# A Lysine Among Greasy Neighbours: Designing Against IF-3

What should a binder offer a lysine whose long tail ends in a charge, when the residues around it are largely greasy? That lysine sits on a helix at the centre of our site on translation initiation factor IF-3, a protein that helps bacteria start translation at the right place. Here is the target.

Target sequence: MPREYRINKLIKAREVLVIDETGTQLGTMNTNEAVKLATDKELDLVEVAAASSPPVCRILDYGKFRYHNTRKERESKKDQKSKNSNVLKEVRFKPRIGEHDKMAKIRKVQSLLASGSKVKVSVMFRGREITHPETGMAVLKSVADEIANQAAMDKRPGFEGRFLTMTLSPVKNKVTSSTTEI

The binder is a small protein of 63 residues, and two of its helices face the target.

Starting binder sequence: GEEEESEEEEEERRRMREFYEKFYEEMEKMFEKNAGNPAATKFLEEFMEWFEEFYKYFMKLAQ

A model of the two together, with the target as the first chain:
């Protein structure tokens, strides 16, 4: 199961144990102070061990951190793909995607759903684009508007580092299905 | 103390409120368009729940 990391302002704990970008333990401090430390260095505060008391956070570039973890997950998907009949497809968007390109990718999502595939819809943020997540939310809304009647939400929207993702499952026709049996 | 909000912080809050209001209006139209389709309605409810959690969290941090 992929881990969801809380970052920066999304961290709920009041106090966190902080490890800086060099690996030096800075000790326990107020979360707001820790976020400021990371932001002053133009880095992120990432809650890497939420179950600890206090939770452990690292100051790091979350984009790089997520890139390495995503690469490992892709290799695992290749192995699972060879074993499963239903292949998870992915369609990626930019947060500031132009209307023509957006509709073309939405039509691809629709085609994949119609063929019976699960589809992972991702919005990839670069650099400081992540400070304006509403741009990716608007993209996901456009997708939802076009596919709500042909998809079920397999995984709710969420951030995986620089990616805002949701996973869709195909839904059978809009008319009465006479062949659905469990 | 940082009791004074910068003009940039106030403008960002205003943009988020406007974004939320427009987003909500569009979602209402999408719910109306898909009325009578339970699967589509469930999809839109889950999508809207995620958005509301995000907006609430963002607005609390801006206080």
């Amino acid at each position: 199961m992929p881990r969801e990391y809380r970052i920066n302002k999304l961290i709920k704990a009041r106090e966190v144990l902080v490890i800086d970008e060099t690996g030096t333990q800075l000790g326990t401090m107020n979360t707001n102070e820790a976020v400021k430390l990371a932001t002053d260095k133009e880095l992120d505060l990432v809650e890497v061990a939420a179950a600890s008391s206090p939770p452990v956070c690292r100051i790091l570039d979350y984009g790089k951190f997520r890139y390495h973890n995503t690469r490992k997950e892709r290799e695992s998907k290749k192995d699972q793909k060879s074993k499963n009949s239903n292949v998870l497809k992915e369609v990626r968007f930019k947060p500031r995607i132009g209307e023509h390109d957006k509709m073309a990718k939405i039509r691809k999502v629709q085609s994949l759903l119609a063929s019976g595939s699960k589809v992972k819809v991702s919005v990839m943020f670069r650099g400081r684009e992540i400070t304006h997540p509403e741009t990716g939310m608007a993209v996901l809304k456009s997708v939802a508007d076009e596919i709500a009647n042909q998809a079920a939400m397999d995984k709710r929207p969420g951030f995986e580092g620089r990616f805002l993702t949701m996973t869709l499952s195909p839904v059978k026709n809009k008319v009465t299905s006479s062949t659905t049996e469990i | 103390g940082e009791e004074e909000e910068s003009e940039e912080e106030e403008e960002e809050r205003r943009r988020m409120r406007e974004f939320y209001e427009k987003f909500y209006e569009e979602m209402e139209k999408m719910f109306e368009k898909n009325a009578g389709n339970p699967a589509a309605t469930k999809f839109l409810e889950e999508f809207m729940e995620w958005f509301e959690e995000f907006y609430k969290y963002f607005m609390k941090l801006a206080q």

The lysine is Lys141 of the target. In the starting model the binder's Phe23, Glu26, Met27, Met30 and Phe47 all touch it, and Glu26 also pairs with its charge. Nearby on the target lie greasy Met137 and Ala144, acidic Glu134 and Asp145, and, further off, basic Arg156.

Structures and outcomes alike are computed by a structure prediction model, and no experiment has confirmed any of them. Each round is compared with the reference, the best design so far, which is replaced only when a round beats it.

## Around the target's Lys141

Q: Would glutamine in place of Phe23, together with leucine in place of Glu26, hurt how this binder is predicted to stick to the target?

A: Yes, it's predicted to hurt. Both residues sit on the binder's first helix and touch Lys141. Gln23 hardly reaches it, while Leu26 keeps contact but loses the salt bridge. The pose also shifts. Leucine has no charge to offer a lysine, which probably costs something, but the two changes can't be separated. The reference stays.

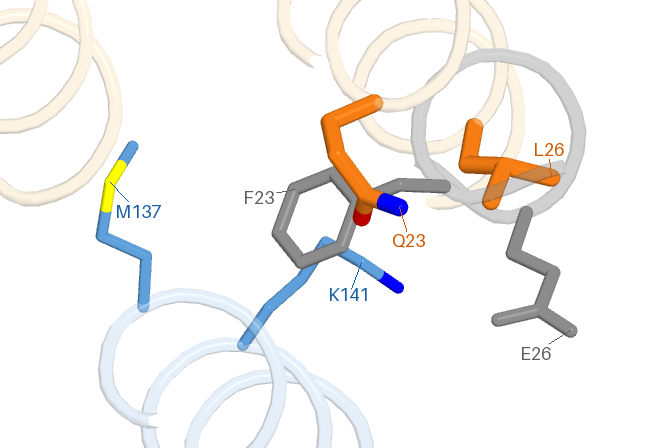
Glutamine in place of Phe23 and leucine in place of Glu26, near the target's Met137 and Lys141, with old side chains gray, new ones orange and target residues blue. In every panel, a dashed line is a polar contact in that particular model; some don't hold up in repeat predictions, and the text doesn't count them.

Q: If we introduced histidine in place of Met30, further along the same helix, should we expect the binder to improve?

A: No, expect a decline, and by prediction a large one. Met30 lies against the target's Lys141, Ala144 and Asp145. With histidine the model settles on no reliable pose, so there are no new contacts to read. Perhaps a more polar ring suits this spot less well than methionine's greasy chain. The change is dropped.

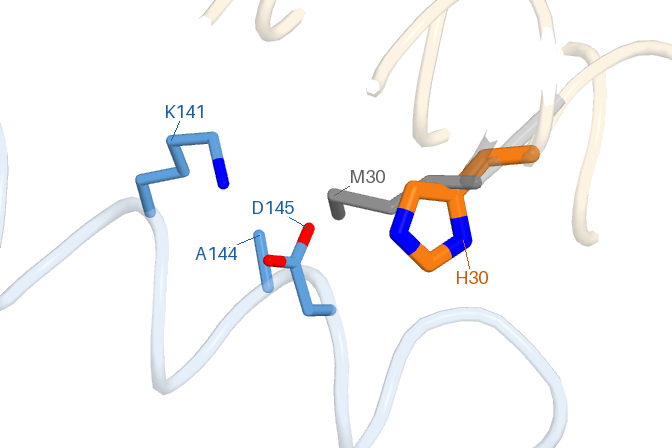
Histidine in place of Met30, with the target's Lys141, Ala144 and Asp145.

## Along the binder's second helix

Q: Would the binder be predicted to bind better or worse after threonine in place of Ala39 and tyrosine in place of Glu46?

A: Worse, apparently. Ala39 has no steady contact in the reference, and Glu46 only grazes the target's Met153. Thr39 now meets Asn149 and Val171, and Tyr46 rests on Met153, yet the prediction drops as the pose shifts. The added contacts don't explain the loss. The reference stands.

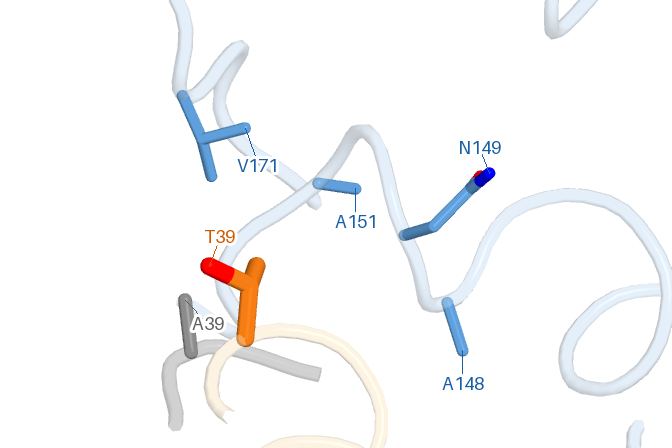
Threonine in place of Ala39, with the target's Ala148, Asn149, Ala151 and Val171.

Q: Is tryptophan in place of Phe47 tolerated without loss of predicted affinity?

A: No, predicted affinity is lost. Phe47 is well buried, touching the target's Leu140, Lys141, Met153, Pro157 and Met166. The tryptophan variant has no dependable pose, so its contacts are unknown. Tryptophan is bulkier, and a likely reading is that this crowded spot lacks room for it. Phe47 stays.

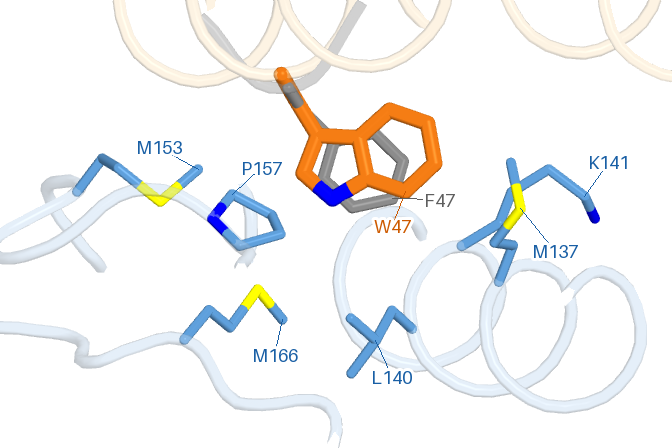
Tryptophan in place of Phe47, laid onto the earlier design's pose, with the target's Met137, Leu140, Lys141, Met153, Pro157 and Met166.

Q: If you tried isoleucine in place of Phe54, what outcome for predicted binding would you anticipate?

A: Essentially no change. Phe54 touches the target's Pro133 and Met137; Ile54 keeps Met137 and swaps Pro133 for Phe159. The pose shifts, and the binder's Phe19 gains Ala138. Isoleucine is also greasy and fairly large, which may be why it serves about as well. With no gain, it isn't carried forward.

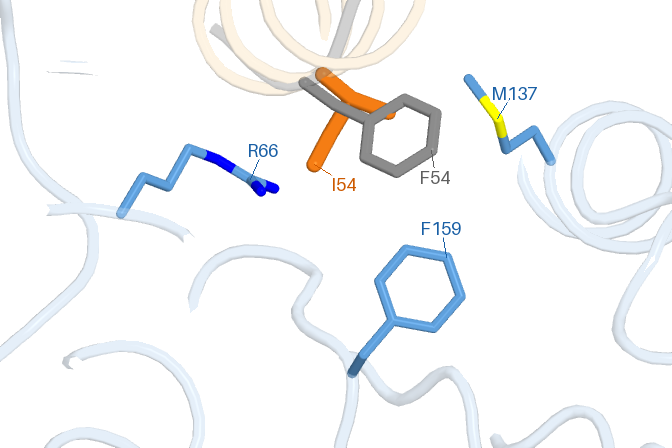
Isoleucine in place of Phe54, with the old binder laid onto the new pose and the target's Arg66, Met137 and Phe159.

Q: Determine whether predicted binding rises after lysine in place of Glu49 and glutamate in place of Tyr57.

A: Yes, it rises. Neither position has a steady target contact before or after, so the differences lie elsewhere. The pose shifts: the binder's Arg15 now meets His132 and forms a salt bridge with Glu134, and Phe19 gains Ala138, while Phe54 leaves Pro133. The contacts don't show which change matters. Both are kept, giving a new reference.

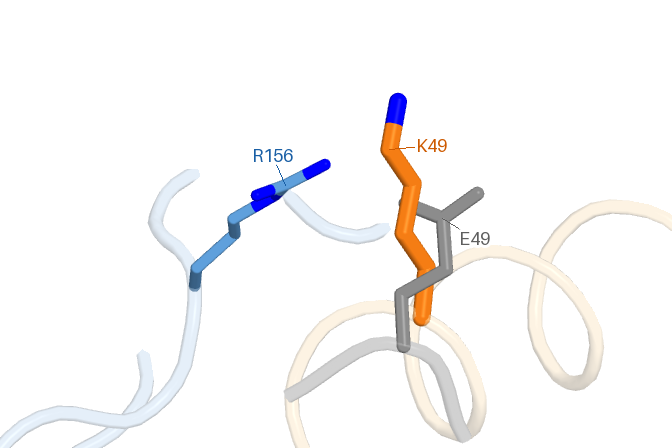
Lysine in place of Glu49, with the target's Arg156.

## Across both helices, from Glu134 to Arg156

Q: Would arginine in place of Phe19 and aspartate in place of Glu53 hurt how the new reference is predicted to stick?

A: Yes, and the predicted damage is large. Phe19 lies on the target's Glu134, Met137 and Ala138. Arg19 keeps Glu134, now through a salt bridge, but loses the other two, and the binder's Arg15 gives up both His132 and Glu134. Asp53 still pairs with Arg156. Probably a charged side chain is a poor substitute for an aromatic one beside Met137. Neither change is kept.

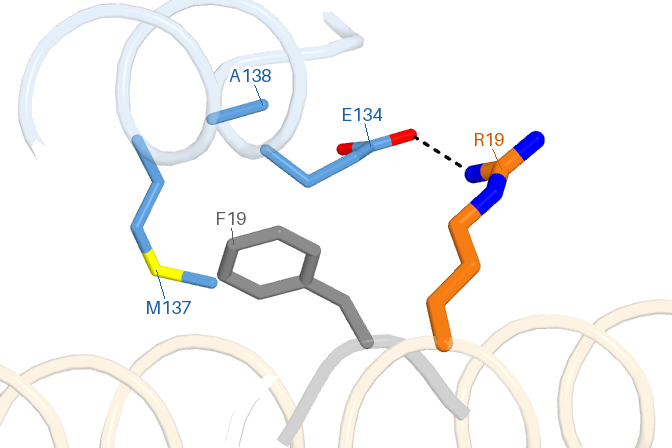
Arginine in place of Phe19, with the target's Glu134, Met137 and Ala138.

Q: If we introduced valine in place of Glu26 and also in place of Glu46, should we expect the binder to improve?

A: No, expect a steep decline in the prediction. In the reference, Glu26 pairs with the target's Lys141 and Glu46 rests on Met153. The variant yields no trustworthy pose. Valine can't form a salt bridge with Lys141, a plausible part of the loss, though the round doesn't say how much belongs to each position. Both glutamates remain.

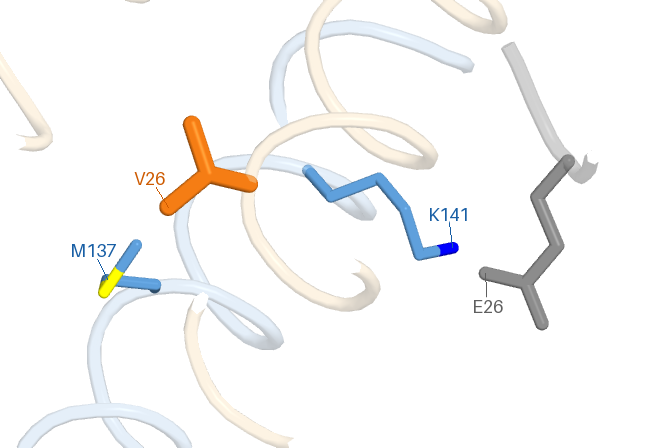
Valine in place of Glu26, laid onto the earlier design's pose, with the target's Met137 and Lys141.

Q: Would the binder be predicted to bind better or worse after valine in place of Phe54?

A: Worse. Val54 still touches the target's Met137 and Phe159, as Phe54 does in this reference. Elsewhere, Arg15 loses its salt bridge with Glu134 and Glu46 leaves Met153. Valine is smaller than phenylalanine, and smaller than the isoleucine that held level earlier, so it may simply fill less space. Phe54 stays.

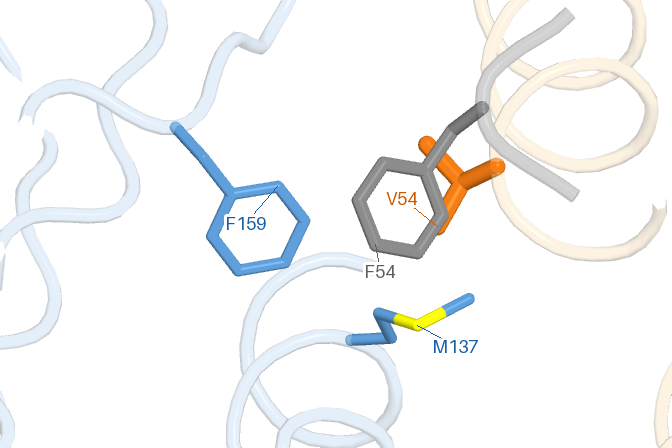
Valine in place of Phe54, with the target's Met137 and Phe159.

Q: Is the pair of changes, glutamate in place of Met16 and asparagine in place of Glu26, tolerated without loss of predicted affinity?

A: No, much of the predicted affinity is lost. Met16 touches the target's Pro133, Glu134 and Met137; Glu16 holds none of them steadily. Asn26 still touches Lys141, without the salt bridge. Arg15 also loses His132 and Glu134, and Phe19 loses Ala138. A negative charge brought near Glu134 would tend to be repelled, though the blame may be shared. The reference is unchanged.

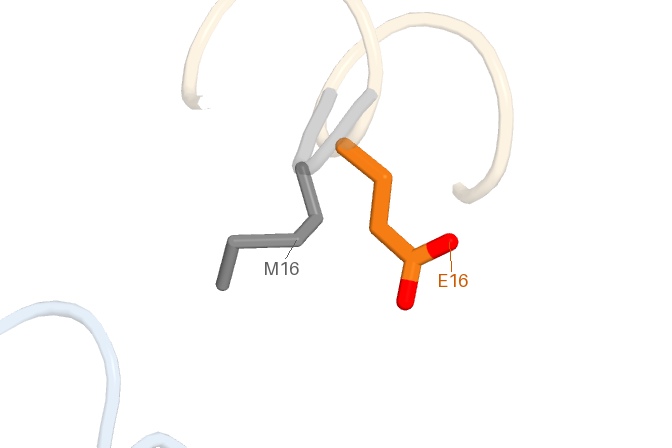
Glutamate in place of Met16, with the old binder laid onto the new pose and no target residue close enough to be drawn.

Q: If you tried glutamate in place of Lys49, what outcome for predicted binding would you anticipate?

A: Essentially no change. Lys49 has no steady contact, and Glu49 only just comes within reach of the target's Arg156. This restores the starting residue, so the earlier gain seems not to depend on lysine here. That points, by inference, to glutamate at position 57. Lys49 stays in the reference for now.

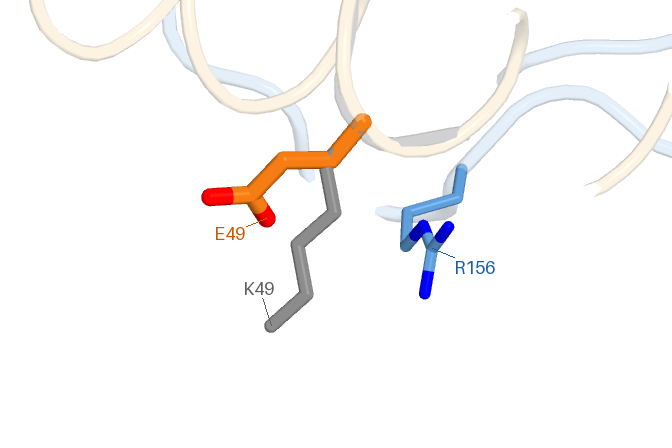
Glutamate in place of Lys49, with the target's Arg156.

Q: Determine whether predicted binding rises after methionine in place of Lys49 and lysine in place of Trp50.

A: No, it falls a long way. Trp50 touches the target's Met137, Pro157 and Leu164, and its side chain hydrogen-bonds to the backbone of Pro157. The variant has no reliable pose, so the contacts can't tell us why it fails or which change matters more. Both are set aside.

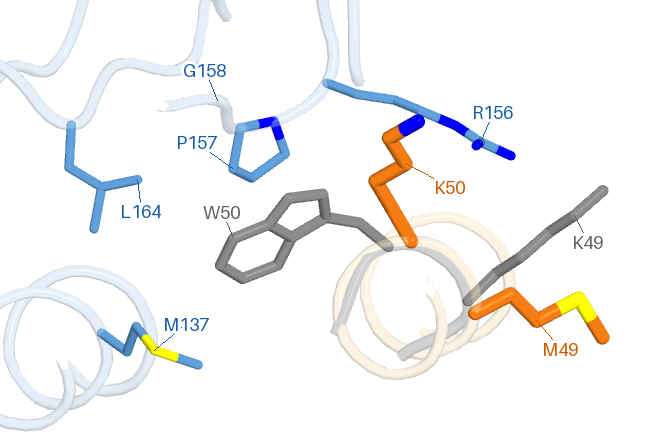
Lysine in place of Trp50 and methionine in place of Lys49, laid onto the earlier design's pose, with the target's Met137, Arg156, Pro157, Gly158 and Leu164.

## Met137, and the two ends of the site

Q: Would methionine in place of Phe51 hurt how this binder is predicted to stick to the target?

A: No, it should help. Met51 still touches the target's Met137, as Phe51 does. Nearby, Trp50 gains Arg156, while Glu26 loses some of its contact with Lys141. Both side chains are greasy, and these small shifts don't really explain the gain. As a single change it earns the credit, and it joins the reference.

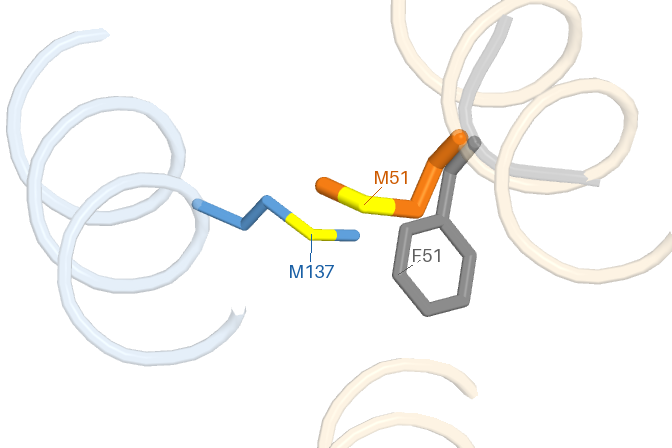
Methionine in place of Phe51, with the old binder laid onto the new pose and the target's Met137.

Q: If we introduced tyrosine in place of Arg15, should we expect the binder to improve?

A: No, expect a large predicted decline. Arg15 hydrogen-bonds to the backbone of the target's Thr131 and to His132, and forms a salt bridge with Glu134. Tyr15 keeps only Glu134, by contact and a hydrogen bond. Met16 also loses Met137, and Phe19 loses Ala138. Tyrosine is uncharged at ordinary pH, so it can't replace the salt bridge, a likely reason for the drop. Arg15 stays.

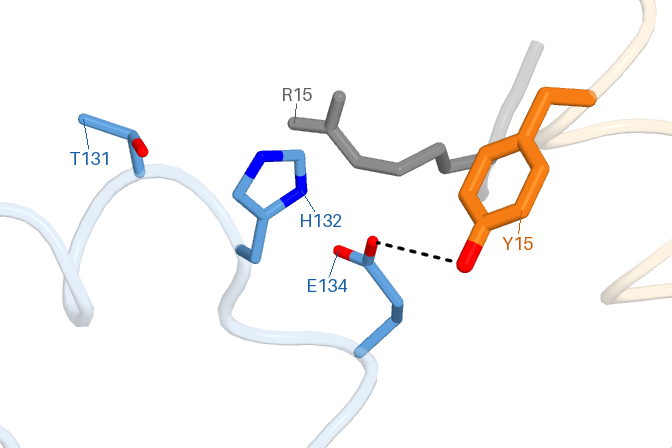
Tyrosine in place of Arg15, with the target's Thr131, His132 and Glu134.

Q: Would the binder be predicted to bind better or worse after glutamine in place of Phe19 and arginine in place of Lys33?

A: Much worse. Gln19 hardly meets Glu134 and loses the target's Met137 and Ala138, while Arg15 loses its hold on Thr131 and its contact with His132. Arg33 keeps the salt bridge that Lys33 makes with Asp145. Suspicion therefore falls on polar glutamine in a greasy spot, though the round doesn't isolate it. The reference holds.

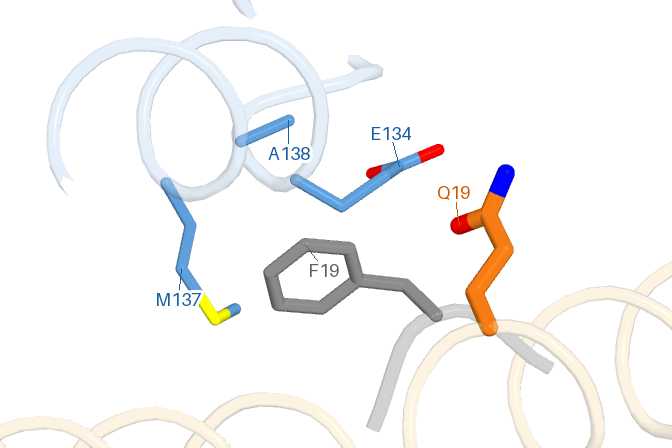
Glutamine in place of Phe19, with the target's Glu134, Met137 and Ala138.

Q: Is the pair of changes, alanine in place of Lys33 and tyrosine in place of Phe43, tolerated without loss of predicted affinity?

A: No, the predicted loss is large. Phe43 fills a pocket formed by the target's Ala144, Ile147, Ala148, Ala151, Ala152, Met153 and Leu168, while Lys33 pairs with Asp145. The variant has no dependable pose. Tyrosine would bring a polar hydroxyl to a greasy pocket, a plausible cost, but losing the lysine's charge may matter too. Neither change is kept.

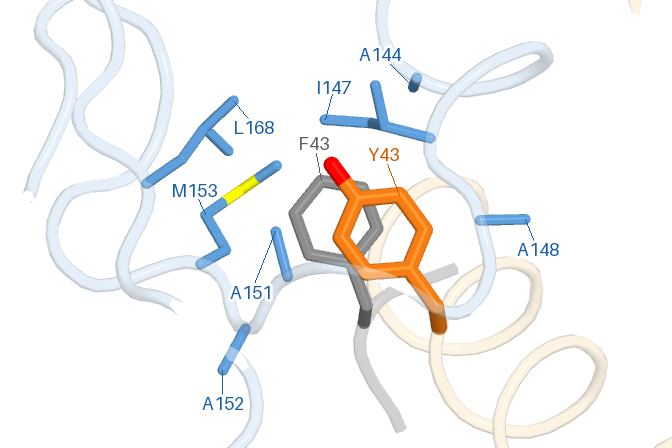
Tyrosine in place of Phe43, with the target's Ala144, Ile147, Ala148, Ala151, Ala152, Met153 and Leu168.

Q: If you tried glutamate in place of Lys49 and glycine in place of Trp50, what outcome for predicted binding would you anticipate?

A: An improvement. Gly50 gives up most of what Trp50 touches, including the hydrogen bond to Pro157. Glu49 now forms a salt bridge with the target's Arg156, taking over from Glu53, as opposite charges might. Tyr20 gains Met137, and Glu26 and Met27 gain contact with Lys141. Glutamate alone made little difference earlier, so glycine or the combination may matter, but glycine is never tested alone. Both enter the reference.

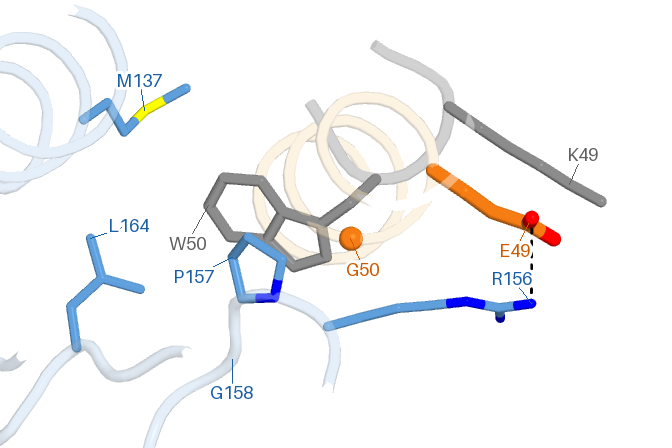
Glycine in place of Trp50 and glutamate in place of Lys49, with the target's Met137, Arg156, Pro157, Gly158 and Leu164.

Q: Determine whether predicted binding rises after asparagine in place of Phe19 and tyrosine in place of Glu26.

A: No, it falls sharply. Asn19 keeps Glu134 but loses the target's Met137 and Ala138. Tyr26 touches Lys141 and Asp145 and hydrogen-bonds to the backbone of Lys141, but the salt bridge is gone. The pose shifts, and Arg15 loses Thr131 and His132. Small, polar asparagine probably can't replace phenylalanine's greasy surface, though the two effects stay tangled. The reference is unchanged.

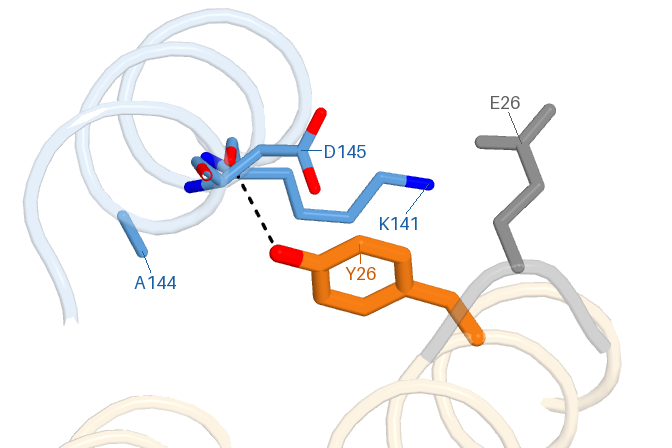
Tyrosine in place of Glu26, with the target's Lys141, Ala144 and Asp145.

## What this target wants from a binder

The best design overall is the reference from the round that paired Glu49 with Gly50. It differs from the start by glycine at 50, methionine at 51 and glutamate at 57, and is predicted to bind far better.

Final binder sequence: GEEEESEEEEEERRRMREFYEKFYEEMEKMFEKNAGNPAATKFLEEFMEGMEEFYKEFMKLAQ

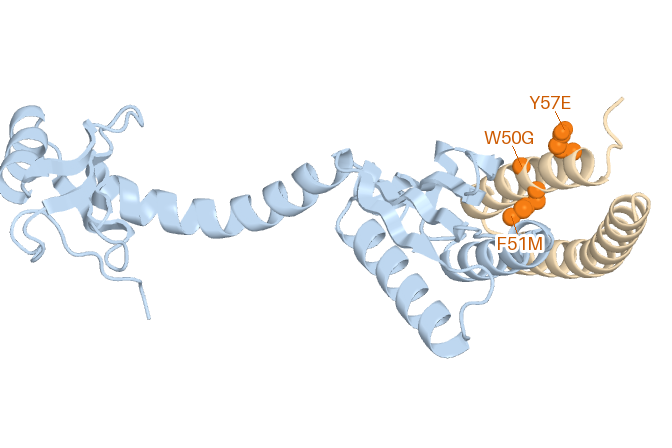
The whole final complex, with the target pale blue, the binder pale orange and the side chains that differ from the start as orange spheres.

The predictions favor a greasy core with charges placed around it. On the first helix, they favor phenylalanine at 19 against Met137 and Ala138: arginine, glutamine and asparagine all fare far worse, though each arrives with a companion change. Methionine suits 30, and probably 16. On the second helix, phenylalanine suits 47, where tryptophan loses ground, and probably 43. Position 54 wants greasy bulk: isoleucine roughly matches phenylalanine, but valine falls short. At 51, methionine is preferred to phenylalanine.

The charges should answer the target's own. Arginine at 15 serves Thr131, His132 and Glu134, and the uncharged tyrosine fares far worse. Glutamate at 26 pairs with Lys141; leucine, valine, asparagine and tyrosine all appear in losing rounds, never alone. A positive residue at 33 can pair with Asp145, and glutamate at 49 can pair with Arg156, though its benefit shows only alongside Gly50.

What should you avoid? Mainly polar replacements in the greasy core, lost charge partners, and the assumption that more contact means a better prediction. Glycine at 50 touches less than tryptophan yet sits in the best design, while the threonine and tyrosine at 39 and 46 add contacts and still lose.